Client: The target is a bacterial HTH gntR-type domain-containing protein.

Target sequence: MERKNRWQQAAAALYDQIVAEKRLQPGDKLPNEVELSQELGVSRATLREAIRSLCAQGVLEVRRGKGTFVSPQVEEIEDFGFDRLNGVKGRLRDLFELRAIFEPQAAALACRRATDEERQDILAKGEAVAACIRSGEDRTRADRAFHTAIVRSTHNEFMVRLLPIINQAVEEAISAGEHAEELAQVTLQDHAMLMDFFRKGDAQGAEYAMAIHMRHAMDEMELEE

Starting binder: MTRREISKRLYETFRRYHDRISKLPDPDRERFFNLLKRVDIFAKDYPEKAEALLEEIEELLSR

Co-folded model of the target and the binder:
Amino acid sequence: MERKNRWQQAAAALYDQIVAEKRLQPGDKLPNEVELSQELGVSRATLREAIRSLCAQGVLEVRRGKGTFVSPQVEEIEDFGFDRLNGVKGRLRDLFELRAIFEPQAAALACRRATDEERQDILAKGEAVAACIRSGEDRTRADRAFHTAIVRSTHNEFMVRLLPIINQAVEEAISAGEHAEELAQVTLQDHAMLMDFFRKGDAQGAEYAMAIHMRHAMDEMELEE
Amino acid sequence: MTRREISKRLYETFRRYHDRISKLPDPDRERFFNLLKRVDIFAKDYPEKAEALLEEIEELLSR
Repeated sequence: MERKNRWQQAAAALYDQIVAEKRLQPGDKLPNEVELSQELGVSRATLREAIRSLCAQGVLEVRRGKGTFVSPQVEEIEDFGFDRLNGVKGRLRDLFELRAIFEPQAAALACRRATDEERQDILAKGEAVAACIRSGEDRTRADRAFHTAIVRSTHNEFMVRLLPIINQAVEEAISAGEHAEELAQVTLQDHAMLMDFFRKGDAQGAEYAMAIHMRHAMDEMELEE
Repeated sequence: MTRREISKRLYETFRRYHDRISKLPDPDRERFFNLLKRVDIFAKDYPEKAEALLEEIEELLSR
């Protein structure tokens, strides 16, 4: 639990050095694990988790037998600076505050503006999230698709441009780990109510269902207190 | 009651009655959603007001 929080902080620090501060260039080899773990103030095991995460983001790449390198394509990565803002818990609080302001209104607008085809797509994607939760399968991709379908159904190009931010918040909440099962059950229940309001075309209900979901999720993750 | 306790009670009330709320005529349904939002607004800084509103909501929905 605490190791996951520490590795997220280490990943953010390393990301900043490479992407924001450009202290290492594309293709550069990272310092050895002993030196880097000491510099970041973390265990070697924590550092490996951070490196694994950055590899998944396309920032780093492991070359077997040769070490870990800055990806040659690192400068093609879009970065809104979220990993640099606060500590892990503080970043989640700020991200969920943004979601709590934005997503209820997006749900209301989507509910009013969705075509019949778009509404059915939202419902299908919501059912896909529920299926992942019930089976114990990783719901990250399904959750992203569900939120994307809602935001695209607002027919507001600038709301769509916020999707990377929303998707990052969802991914960080899922990867937080400490409350993962409880958050999944909260999501299952809350999404069911939200989909019911979409099915009925009740924009005010969809707005409130999304708002209470954000509050419920934040309380479950202990982000507001 | 604390903000968190009020929020939990509010969530349980909404989960229990959301289907009934959705079937109300528009003026009544809009009124209930507005009352629910006001509980959230008061929950942190004015918990006694939030509790009173929640009790009113629960009474109206239990009829």

Consultant: Every structure and effect described here comes from computational prediction of the interface, not from measurement.

Client: The first round gives the binder arginine in place of Ser7 and histidine in place of Phe14. Ser7 grazes the target's Arg215 and Asp219, while Phe14 nestles against Met193, Phe197, Tyr208, Ala209 and Ile212. What happens?

Consultant: Predicted binding is greatly reduced, and no reliable pose emerges. Polar histidine may suit that hydrophobic patch poorly, though this round cannot separate the mutations.

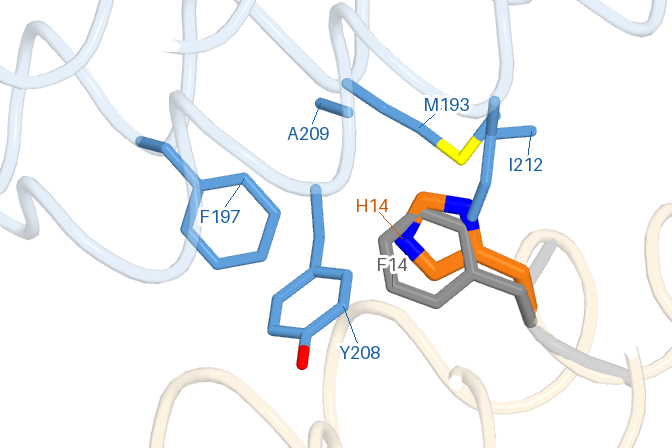
Histidine in place of binder Phe14 near target Met193, Phe197 and Tyr208, with the old side chain gray, the new one orange and target residues blue. Throughout, dashed lines are the polar contacts of just the one model drawn; the text counts only contacts that most of the models share.

Client: What about leucine in place of Lys37, on the binder's second helix? The lysine forms a salt bridge with target Glu207 and leans on Tyr208.

Consultant: It ranks worse than the start. Leucine only brushes Tyr208 and cannot pair with Glu207, which probably explains the loss.

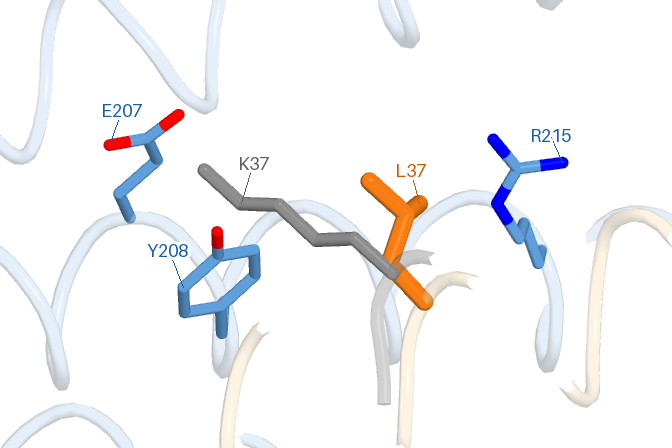
Leucine in place of binder Lys37, near target Glu207, Tyr208 and Arg215.

Client: Next come phenylalanine in place of Arg3 and leucine in place of Tyr11, both on the first helix. Arg3 pairs with target Asp219, near Arg215. Tyr11 hydrogen-bonds to target Gln189 and Asp190 and contacts Met193, Ile212 and His216.

Consultant: Computed binding goes down sharply, leaving the binder's placement uncertain. Neither replacement can make the original polar contacts, so either could be responsible.

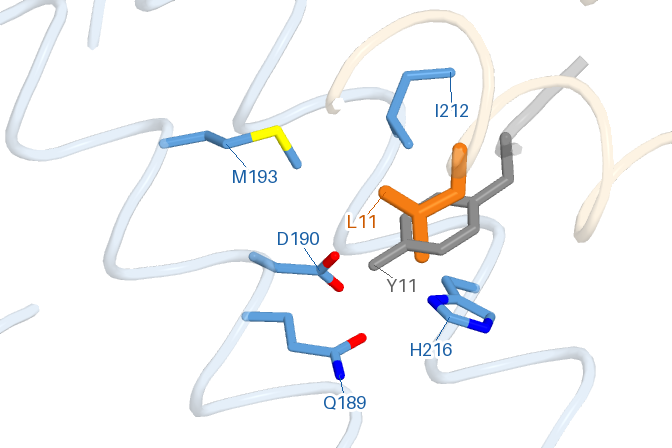
Leucine in place of binder Tyr11, near target Gln189, Asp190 and His216.

Client: And lysine in place of Arg4, with phenylalanine in place of His18? Arg4 bonds to the target's Asp219 backbone and pairs with Glu225. His18 rests against target Met193 and Phe197.

Consultant: This ranks far worse, with no dependable pose. Lysine's shorter reach or phenylalanine's larger, nonpolar ring might be the cause.

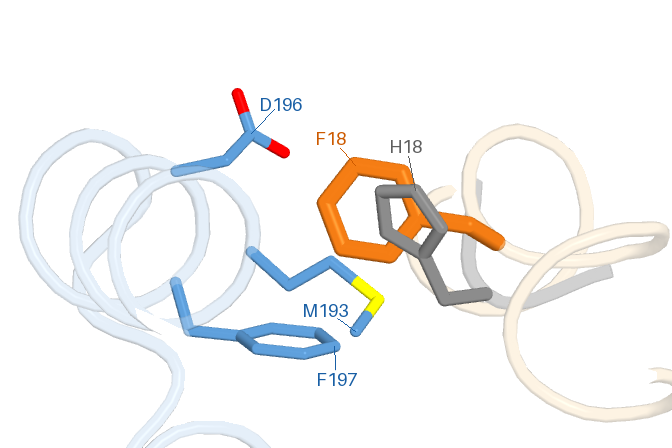
Phenylalanine in place of binder His18, near target Met193, Asp196 and Phe197.

Client: How does glycine in place of Ser22 fare? This first-helix serine touches target Phe197 and hydrogen-bonds to Lys200.

Consultant: Predicted affinity is lower. Glycine merely skims target Asp202, and binder Glu30 and Lys37 lose their respective contacts with target Gln204 and Glu207. Removing the hydroxyl and loosening the helix may both contribute.

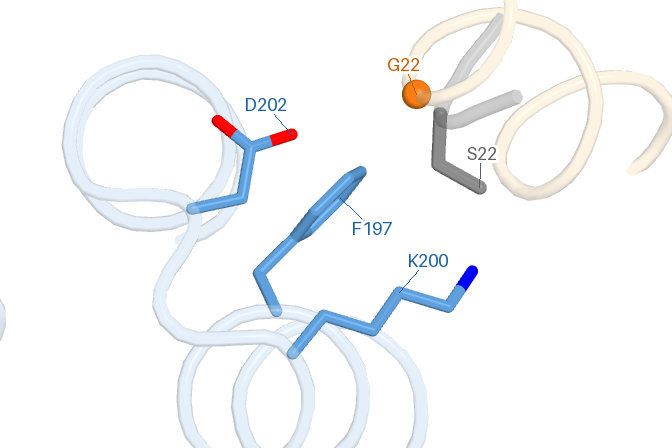
Glycine in place of binder Ser22, near target Phe197, Lys200 and Asp202.

Client: Consider asparagine in place of Tyr11 and tryptophan in place of Phe33. Tyr11 bonds to target Gln189 and Asp190, while Phe33, on the second helix, lies against target Phe197, Gln204, Gly205 and Tyr208.

Consultant: Predicted binding is much reduced, and the complex has no trustworthy arrangement. Asparagine may be too short to replace tyrosine, or tryptophan too bulky beside Gly205.

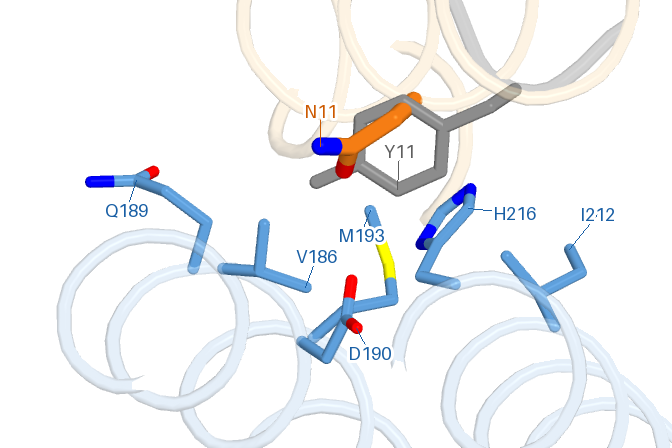
Asparagine in place of binder Tyr11, near target Gln189, Asp190 and Met193.

Client: What of tyrosine in place of Phe14, plus aspartate in place of Ser22? Phe14 occupies the target's hydrophobic patch, and Ser22 meets target Phe197 and Lys200.

Consultant: The pair ranks far worse and cannot be placed with confidence. Burying a hydroxyl could be costly, as could adding negative charge near target Asp202.

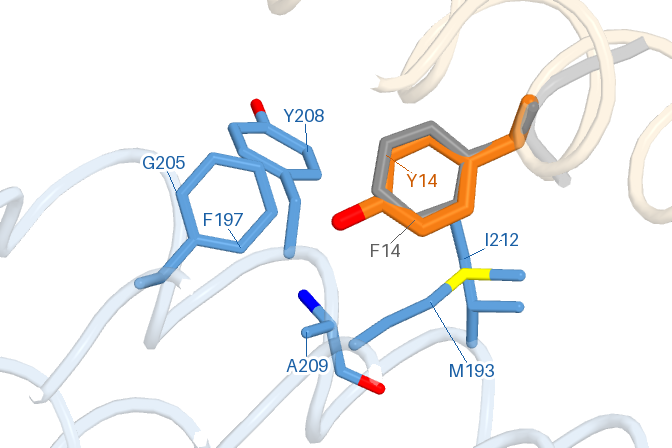
Tyrosine in place of binder Phe14, near target Met193, Phe197 and Ile212.

Client: Now take leucine in place of both Arg4 and Tyr11. Arg4 engages target Asp219 and Glu225, and Tyr11 the surface around target Asp190.

Consultant: Computed binding goes down steeply, again without a credible pose. Leucine side chains offer no hydrogen bonds, a plausible problem at either site.

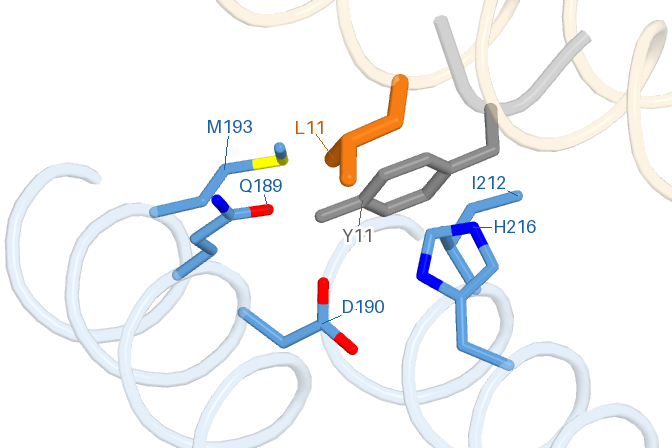
Leucine in place of binder Tyr11, near target Asp190, Met193 and Ile212.

Client: And methionine in place of Arg3 alone? That arginine pairs with target Asp219 but sits near the like-charged Arg215.

Consultant: It ranks worse, so the start remains the running best. Methionine finds no lasting contact, and binder Arg4 loses its bond to the Asp219 backbone. The salt bridge apparently outweighs any repulsion.

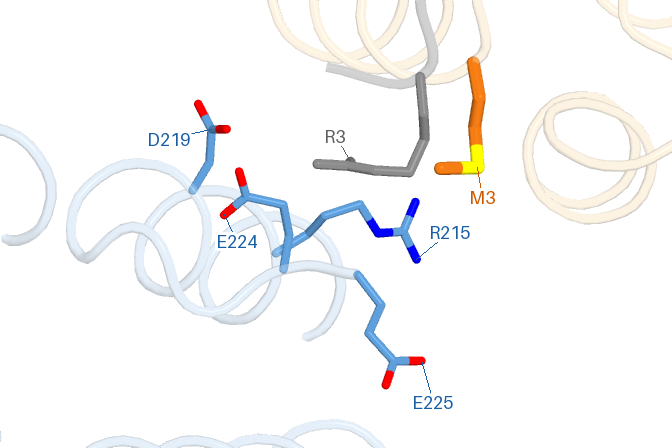
Methionine in place of binder Arg3, near target Arg215 and Asp219.

Client: What follows from arginine in place of Ser7 and tryptophan in place of Arg15? On the first helix, Ser7 lightly touches target Arg215 and Asp219, and Arg15 lies against target Met193.

Consultant: Predicted binding is improved, and both mutations enter the running best. Arg7 lies against Arg215 despite their like charges and pairs with Asp219, a salt bridge binder Arg3 gives up. Trp15 covers target Gln189 and Met193. Binder Leu10 gains contact with target Ile212, and binder Asp19 is no longer close to the like-charged target Asp196. Broader packing may explain the gain, but neither mutation can be credited alone.

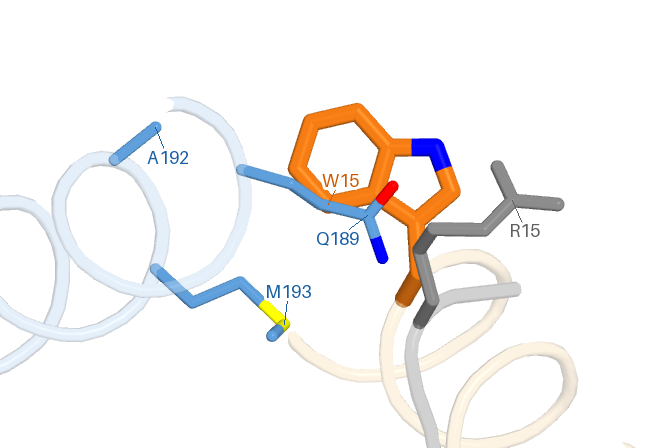
Tryptophan in place of binder Arg15, near target Gln189, Ala192 and Met193.

Client: On that design, what does phenylalanine in place of Leu10 do? The leucine touches target Ile212.

Consultant: Predicted affinity is lower. Phenylalanine still meets Ile212, but binder Arg4 leaves target Asp219 and binder Ser22 leaves target Phe197. Other contacts form, including binder Ile21 with Phe197, so the larger ring may be nudging the interface into a poorer fit.

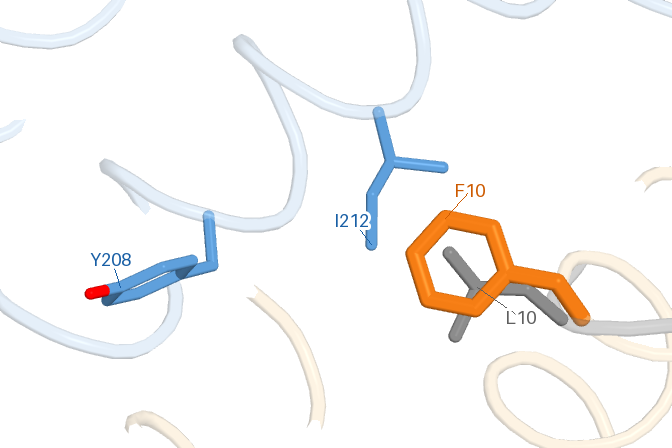
Phenylalanine in place of binder Leu10, near target Tyr208 and Ile212.

Client: How about alanine in place of Asp40, a second-helix residue that just grazes target Arg215?

Consultant: Computed binding goes up, and Ala40 joins the running best. The binder shifts, with alanine settling against target Ile212 and Arg215. Binder Arg3 now pairs with target Glu220, binder Arg4 with target Glu182, and binder Arg7 touches target His216, while Arg4 and Arg7 release target Asp219. A small, uncharged side chain probably approaches Ile212 more easily than a carboxylate.

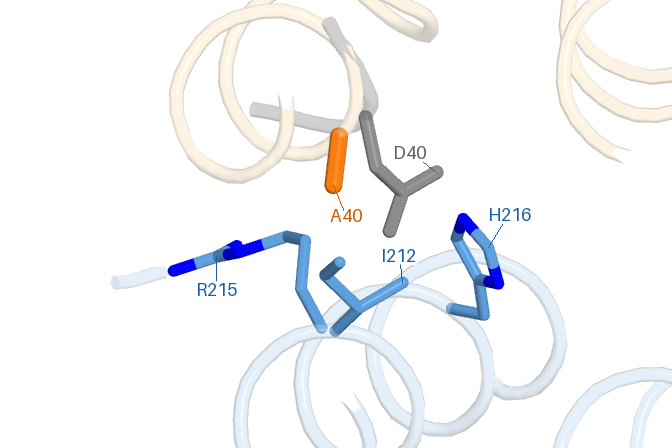
Alanine in place of binder Asp40 near target Ile212, Arg215 and His216, with the old binder laid onto the new pose.

Client: Then comes serine in place of Glu12, a first-helix residue with no consistent target contact.

Consultant: It ranks far worse. Serine makes no steady contact either, yet the pose moves: the binder's arginines lose salt bridges to target Glu182 and Glu220 and return toward Asp219. Local contacts do not explain this, though serine's weaker helix preference might matter.

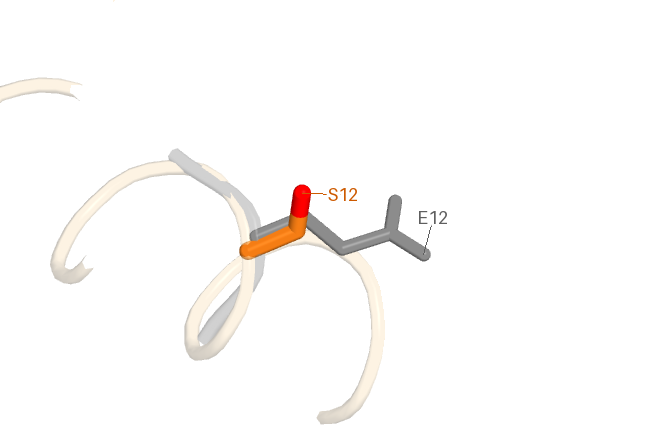
Serine in place of binder Glu12, with the old binder laid onto the new pose and no target residue close enough to draw.

Client: What about tryptophan in place of Tyr11, with leucine in place of Lys37? Tyr11 now hydrogen-bonds to target Asp190 and His216 and touches Gln189 and Met193. Lys37 rests on target Tyr208.

Consultant: Predicted binding is essentially unchanged, and neither mutation is kept. Trp11 retains the Asp190 bond and reaches target Val186 but loses the His216 bond. Leu37 contacts target Tyr208, Ala211 and Ile212. In this pose Lys37 has no salt bridge to lose, and added packing may offset a cost at position 11.

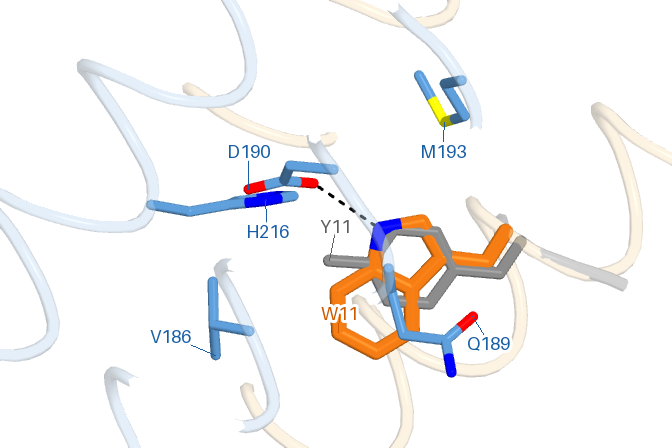
Tryptophan in place of binder Tyr11, near target Val186, Asp190 and His216.

Client: Suppose tryptophan in place of Tyr11 comes with histidine in place of Phe14. Tyr11 has those same contacts, and Phe14 now lies on target Met193, Asp196 and Phe197.

Consultant: Computed binding goes down. His14 keeps those neighbors and hydrogen-bonds to Asp196, but Trp11 touches only target Gln189 and Met193, and binder Arg7 loses its packing against target Glu220. The missing tyrosine hydrogen bonds may outweigh the new one.

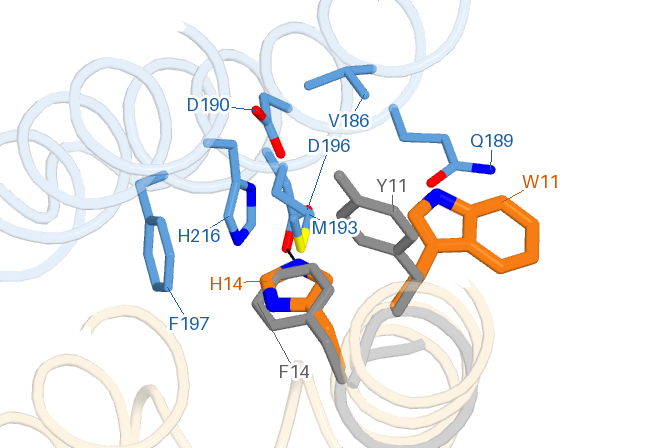
Tryptophan in place of binder Tyr11 and histidine in place of Phe14, near target Asp190, Met193 and Asp196.

Client: And lysine in place of Arg4, alongside tryptophan in place of Tyr11? Arg4 pairs with target Glu182, and Tyr11 bonds to target Asp190 and His216.

Consultant: Predicted affinity is far lower, with no reliable pose to inspect. Disturbing two polar anchors together may be too much.

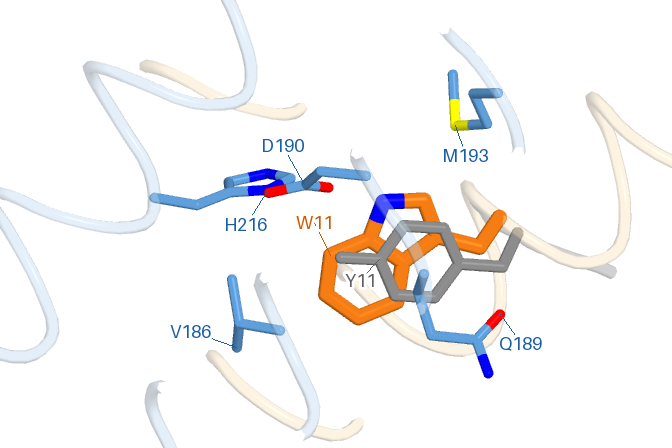
Tryptophan in place of binder Tyr11 near target Asp190 and His216, with the variant laid onto the earlier design's pose.

Client: What if tryptophan in place of Tyr11 accompanies tyrosine in place of Phe42? Tyr11 holds target Asp190 and His216, while Phe42, on the second helix, has no stable target contact.

Consultant: That ranks far worse. Trp11 contacts only target Gln189, bonding to its backbone. Binder Arg3 and Arg7 pair with target Asp219, but binder Lys37 and Ala40 lose target Tyr208 and Arg215, respectively. Poorer seating of both helices is a possible reason.

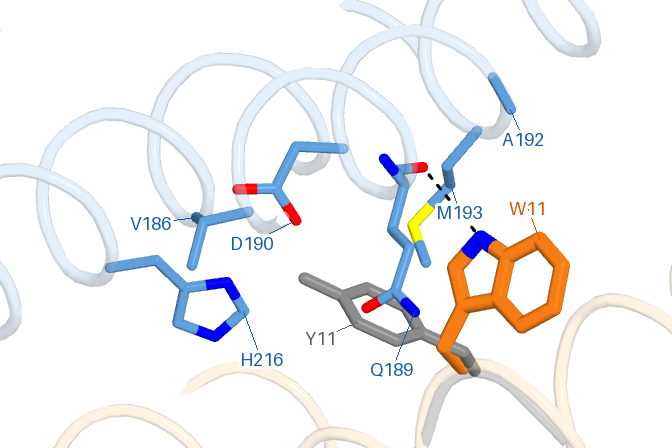
Tryptophan in place of binder Tyr11, near target Gln189, Asp190 and Ala192.

Client: How does lysine in place of Asn34 fare with tyrosine in place of Phe42? Asn34 brushes target Tyr208, and Phe42 has no steady partner on the target.

Consultant: Predicted binding is about the same, so the running best stands. Lys34 also just brushes Tyr208, Tyr42 makes no lasting contact, and binder Tyr11 loses its bond to target His216. Both mutated sites seem peripheral, hinting that Tyr42 alone does not explain the previous round.

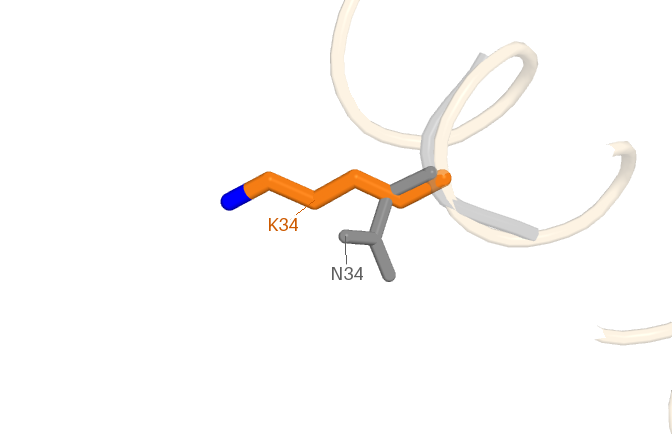
Lysine in place of binder Asn34, with no target residue close enough to draw.

Client: Which design is best overall?

Consultant: The one with arginine in place of Ser7, tryptophan in place of Arg15 and alanine in place of Asp40. It ranks far better than the start, and its interface is predicted with confidence.

Its sequence: MTRREIRKRLYETFWRYHDRISKLPDPDRERFFNLLKRVAIFAKDYPEKAEALLEEIEELLSR

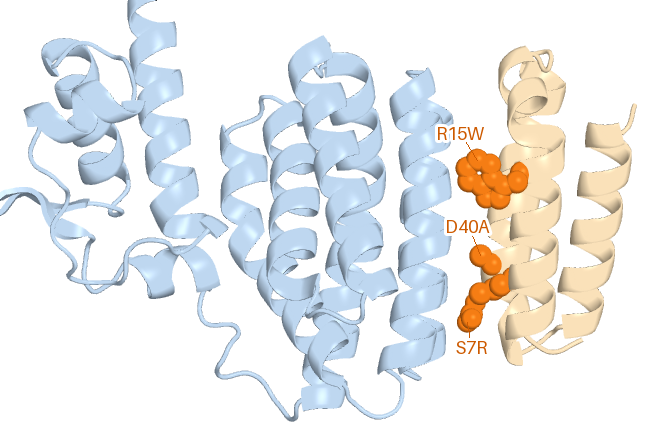
The whole final complex, with the target pale blue, the binder pale orange and side chains that differ from the start as orange spheres.

Client: What does this target want from a binder?

Consultant: The predictions favor an aromatic center. Binder Phe14 and Trp15 cover target Met193, while Phe14 and Phe33 meet target Phe197, and Phe33 also reaches target Tyr208. Binder position 11 appears to suit tyrosine, which combines packing with hydrogen bonds to target Asp190 and His216, although it is never mutated alone. At binder position 40, small, neutral alanine is favored over aspartate beside target Ile212.

Around that center, they favor complementary charges: binder Arg3, Arg4 and Arg7 facing target Glu182 and Glu220, binder Arg29 facing target Asp202, and binder Asp19 facing target Lys200. Binder His18 adds hydrogen bonds to target Asp196 and Lys200.

They argue against trading the binder's salt bridges for hydrophobic side chains, enlarging Leu10 to phenylalanine, or placing glycine at 22 or serine at 12, where even a residue without steady target contact matters to predicted binding.